Engineer: The target is the large ribosomal subunit protein uL22 from Myxococcia: MAEGRGRSHTATLRYLRVAPRKVRLLVDMIRNRPVEDALDLLRHSNKGASTAVYKLLDSALSNVTEGELDWDLDRLYVAKAYVNEGPTMRRFRPRAMGRATRIRKRTSHVTIELGEY

The starting design is a 71-residue minibinder: MSDEEEYRRRSKKSRRAIFLFRLAIYRNADKSPAERRAALEAEIRKLVEEVKELDDGAAAIAFLERLLDRQ

Where do they meet?

Analyst: Mostly along the binder's second helix. Binder F19 rests on target V35, E36 and L73, and binder Y26 lies against target L39, D40, R43 and Y54. Binder K12, R15, R22 and R27 form salt bridges with target D70, D74, E36 and D58, respectively. These structures, and every effect described here, come from computational predictions assessed at the interface, not from measurements.

Engineer: What does F19I/R22Y/Y26W do to the starting design?

Analyst: It comes out far behind in the prediction, with no reliable placement on the target. Both aromatic contacts change and the charge paired with target E36 disappears, so blame cannot be divided.

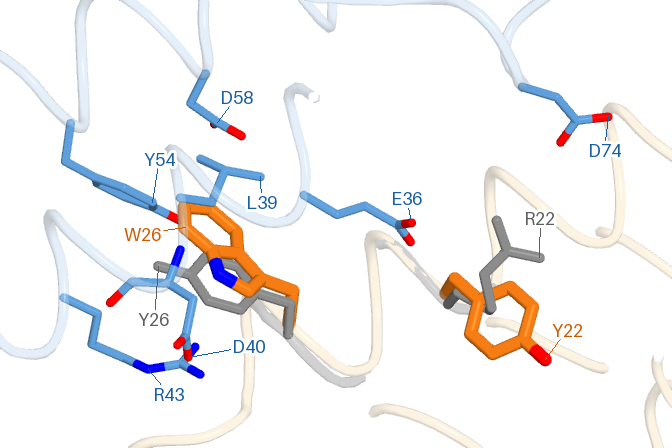
Binder Y26W and R22Y overlaid on the earlier pose near target E36, L39 and D40, with old side chains gray, new ones orange and target residues blue. Throughout, dashed lines are the polar contacts of just the one model drawn; the text counts only contacts that most of the models share.

Engineer: And F19Y/L20S/L23F?

Analyst: A large predicted loss, again without a dependable pose. Binder L20 originally touches target T65, while L23 grazes target L39 and L61. Adding polarity and bulk to this hydrophobic stretch may disturb its fit.

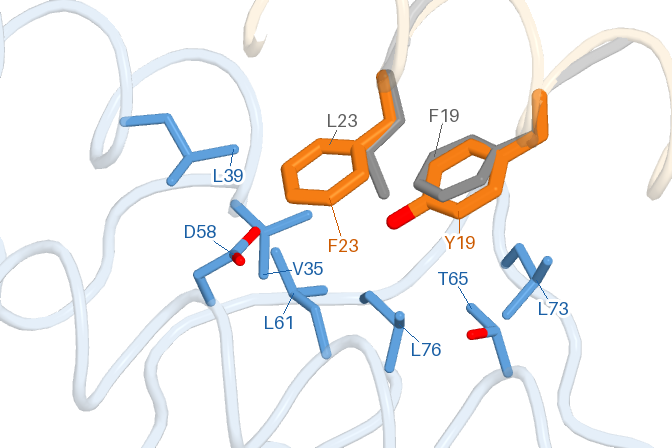
Binder F19Y and L23F overlaid on the earlier pose near target V35, L39, L61 and L73.

Engineer: How does R15H/R22T/A29S fare?

Analyst: It ranks lower, and its position is uncertain. Binder loop residue A29 only brushes target R43, so losing the arginines that pair with target D74 and E36 seems the likelier cause.

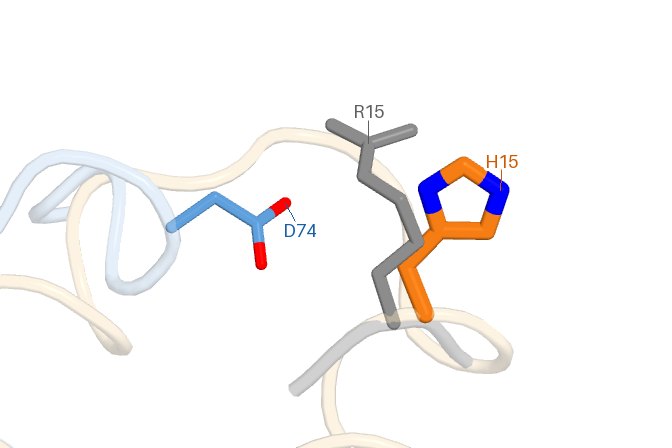
Binder R15H overlaid on the earlier pose beside target D74.

Engineer: What about Y7M/F19H/D30E?

Analyst: It ranks much lower, with no trustworthy pose. Methionine cannot reproduce the hydrogen bond from Y7, on the binder's first helix, to target D74, and histidine is more polar than F19. Binder D30 hardly reaches target R43, but no mutation is isolated here.

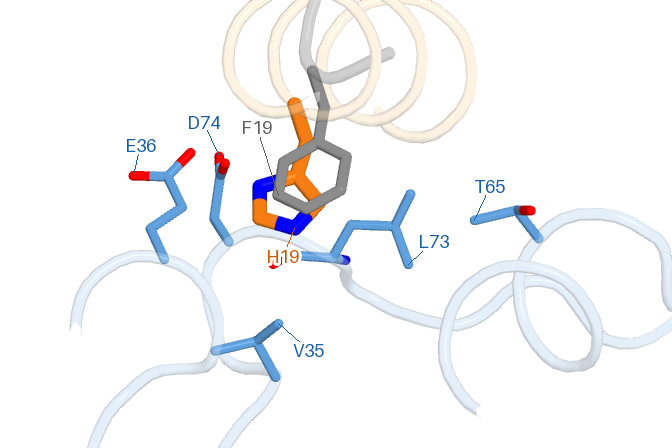
Binder F19H near target V35, E36 and L73.

Engineer: And F19R alone?

Analyst: It is predicted to destabilize the complex. The arginine still touches target L73 and gains a salt bridge to D74, but leaves V35 and E36. Elsewhere, target D70 swaps binder K12 for R16 as its partner. New polar contacts apparently cannot replace the ring's hydrophobic cover.

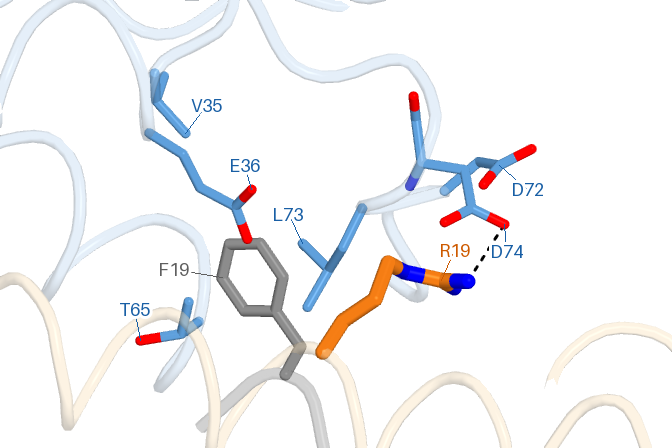
Binder F19R near target V35, E36, L73 and D74.

Engineer: What happens with Y7H/K12A/L23F?

Analyst: It falls far behind in the prediction, leaving the pose unresolved. Alanine cannot keep binder K12's salt bridge and hydrogen bond to target D70, though the other mutations could matter too.

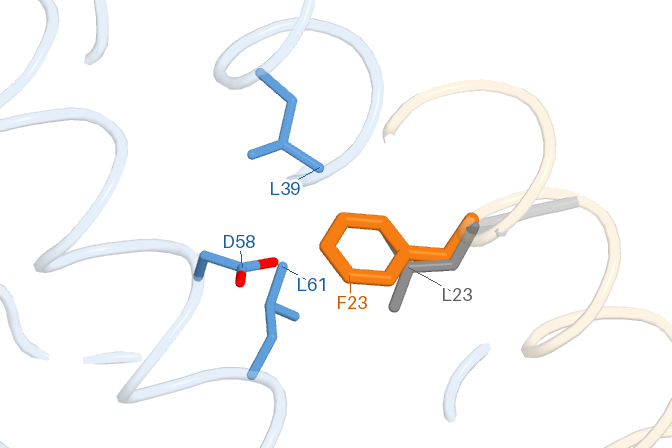
Binder L23F overlaid on the earlier pose near target L39, D58 and L61.

Engineer: How about Y26R?

Analyst: A large predicted gain, making this the running best. The tyrosine hydrogen-bonds to target L39's backbone. Arginine gives up that bond and the Y54 contact, but still lies against L39 and forms salt bridges with E36 and D40, while its backbone hydrogen-bonds to R43. Matching those acids seems to outweigh the nearby positive charge of target R43.

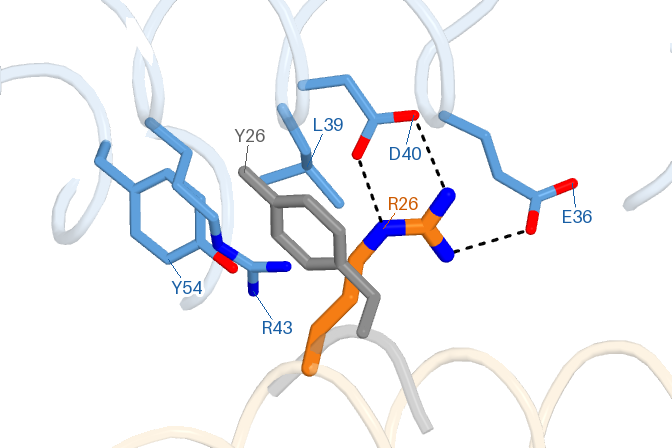
Binder Y26R among target E36, L39, D40, R43 and Y54.

Engineer: What does adding R16W do?

Analyst: The variant ranks far lower than the running best. Tryptophan rests against target T65 and L73 but loses the arginine's hydrogen bond to the T65 backbone. Nonpolar bulk seems a poor substitute for a polar contact here.

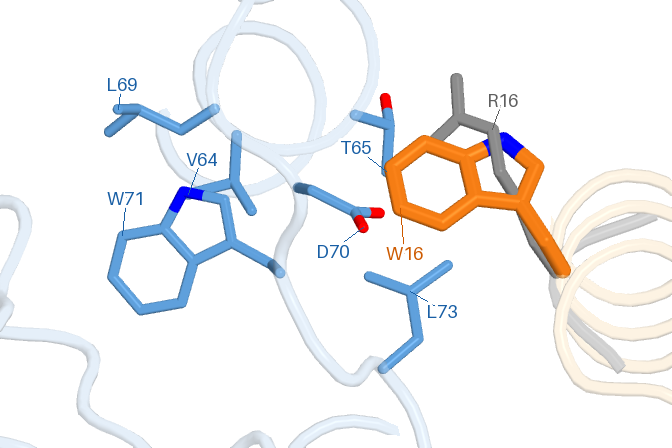
Binder R16W near target T65, W71 and L73.

Engineer: And R27L?

Analyst: It is predicted to destabilize the complex greatly. The salt bridge to target D58 and hydrogen bond to S62 vanish, and leucine only skims L39, R43 and Y54. The binder shifts, and its K12 and R15 lose their salt bridges, suggesting that R27 helps hold the whole helix in place.

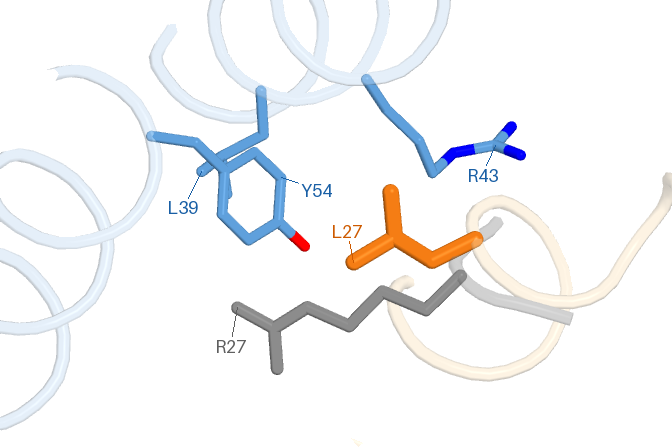
Binder R27L near target L39, R43 and Y54, with the old binder overlaid on the new pose.

Engineer: Where does R22K/L23Y/R26N land?

Analyst: Far behind in the prediction. Binder Y23 gains hydrogen bonds to target D58 and S62, but binder R27 loses its own to S62. Binder K22 scarcely reaches target E36, and N26 hydrogen-bonds to target D40 and Y54 without forming salt bridges. The lost charge pairs probably outweigh the additions.

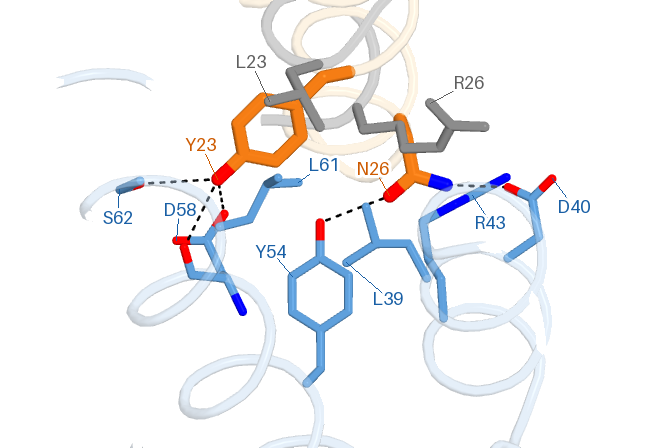
Binder R26N and L23Y near target D40, Y54, D58 and S62.

Engineer: What about K13A/R16N/E53G?

Analyst: It comes out ahead in the prediction and becomes the running best, keeping Y26R. Binder N16 trades the bond to target T65 for hydrogen bonds to the backbones of W71 and L73, and binder L20 now touches L73 too. A short amide plausibly suits that backbone. Binder positions 13 and 53 make no steady target contact before or after, but the credit remains shared.

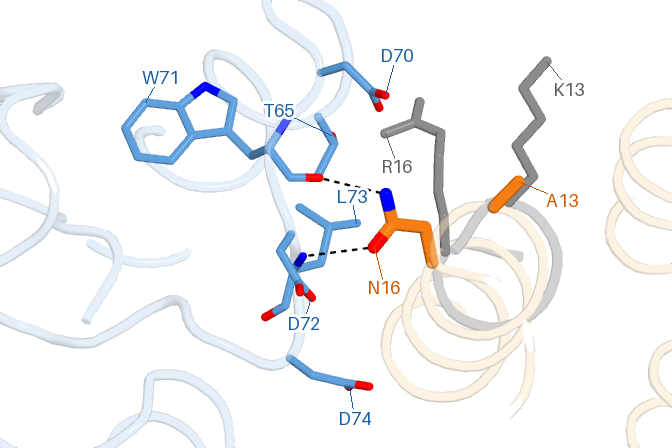
Binder R16N and K13A, with target T65, W71 and L73.

Engineer: How does R22F do on that background?

Analyst: A large predicted loss, and the binder cannot be placed with confidence. In the running best, R22 bridges target E36 and D74, acids that a nonpolar ring cannot pair with.

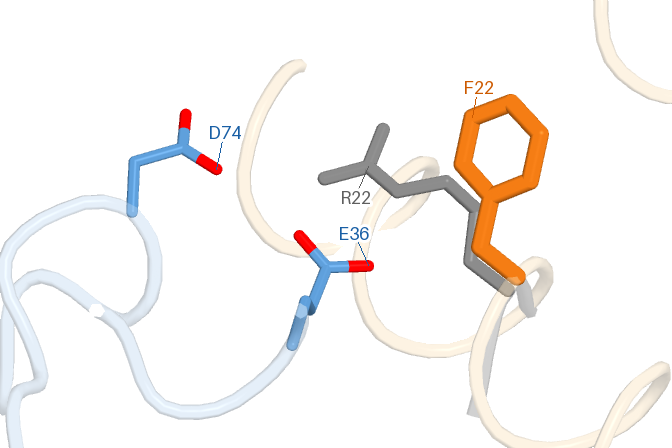
Binder R22F overlaid on the earlier pose near target E36 and D74.

Engineer: And R26S?

Analyst: It ranks lower. Serine is too short and uncharged to keep the salt bridges to target E36 and D40, and only grazes R43 and Y54. New contacts from binder F19 and L23 to target L61 apparently do not compensate.

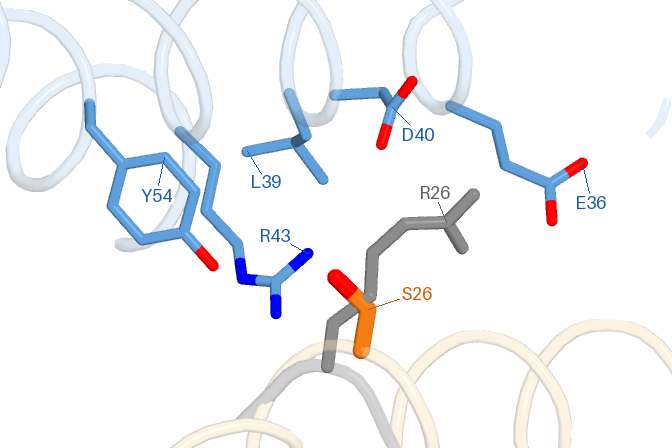
Binder R26S near target E36, D40, R43 and Y54.

Engineer: What does R27Y do?

Analyst: It comes out well behind, a large predicted loss. Tyrosine hydrogen-bonds to target D58, but the salt bridge and the S62 bond go, and binder F19 leaves target V35. Together with the leucine result, this suggests a need for positive charge.

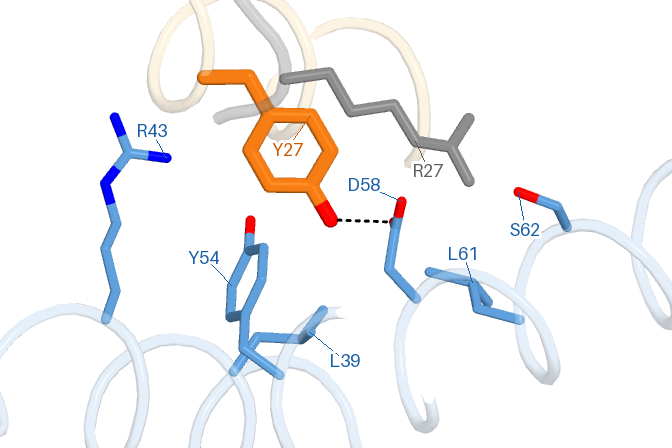
Binder R27Y near target D58 and S62.

Engineer: How about N16T/F19Y/L23I?

Analyst: It ranks far lower, with no credible pose. Threonine may miss the target backbone that N16 reaches, tyrosine adds a hydroxyl near hydrophobic residues, and isoleucine reshapes a light contact. Their effects cannot be separated.

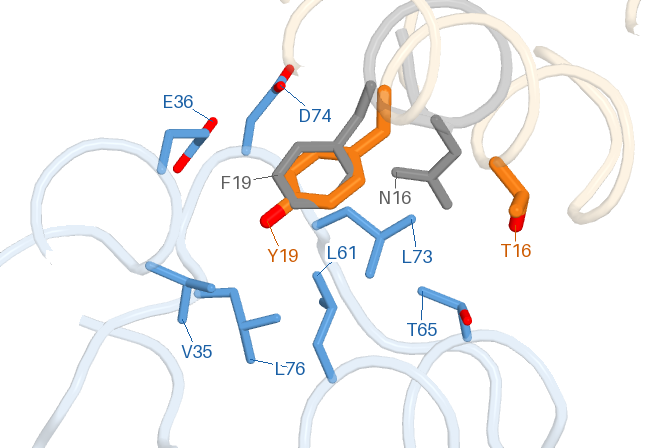
Binder F19Y and N16T near target V35, T65 and L73.

Engineer: And R15Y/R26K/R27Y?

Analyst: It is predicted to destabilize the complex severely, and the placement is unreliable. The tyrosines remove charges paired with target D72, D74 and D58. Since R27Y alone is already a large predicted loss, this says little about lysine at binder position 26.

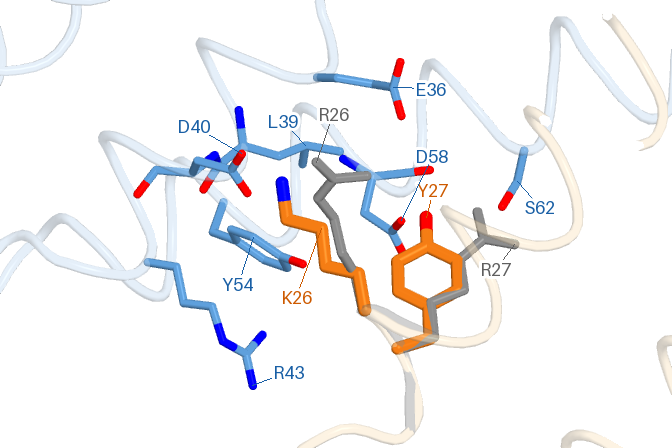
Binder R26K and R27Y overlaid on the earlier pose near target E36, D40, D58 and S62.

Engineer: Which design is best overall?

Analyst: K13A/R16N/Y26R/E53G, which ranks far higher than the start and has a confidently predicted interface: MSDEEEYRRRSKASRNAIFLFRLAIRRNADKSPAERRAALEAEIRKLVEEVKGLDDGAAAIAFLERLLDRQ

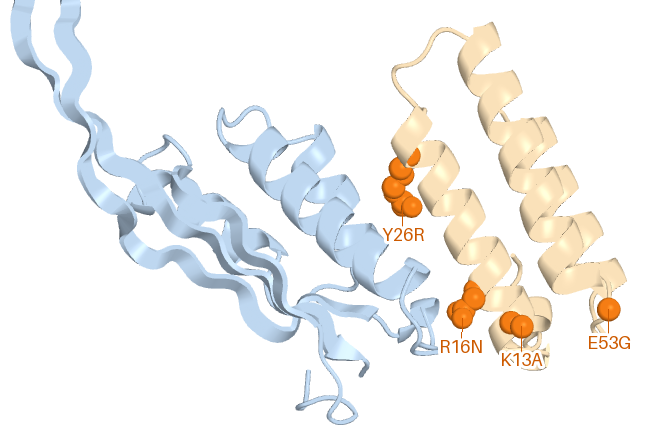
The final complex, with the target pale blue, the binder pale orange and side chains that differ from the start as orange spheres.

Engineer: So what does this target want from a binder?

Analyst: The predictions favor a helix with a hydrophobic center flanked by positive charges. Single mutations support binder arginines at 22 for target E36 and D74, at 26 for E36 and D40, and at 27 for D58 and S62. They also favor phenylalanine over arginine at 19, against target V35 and L73.

Less directly, they favor binder asparagine at 16 for the backbone of target W71 and L73, and leucine at 20 beside T65 and L73. Binder K12 and R15 supply further charge pairs with target D70, D72 and D74, and D30 pairs with R43.

They argue against tryptophan at 16, charge at 19, and neutral replacements for the arginines at 22, 26 and 27, even ones that can still hydrogen-bond.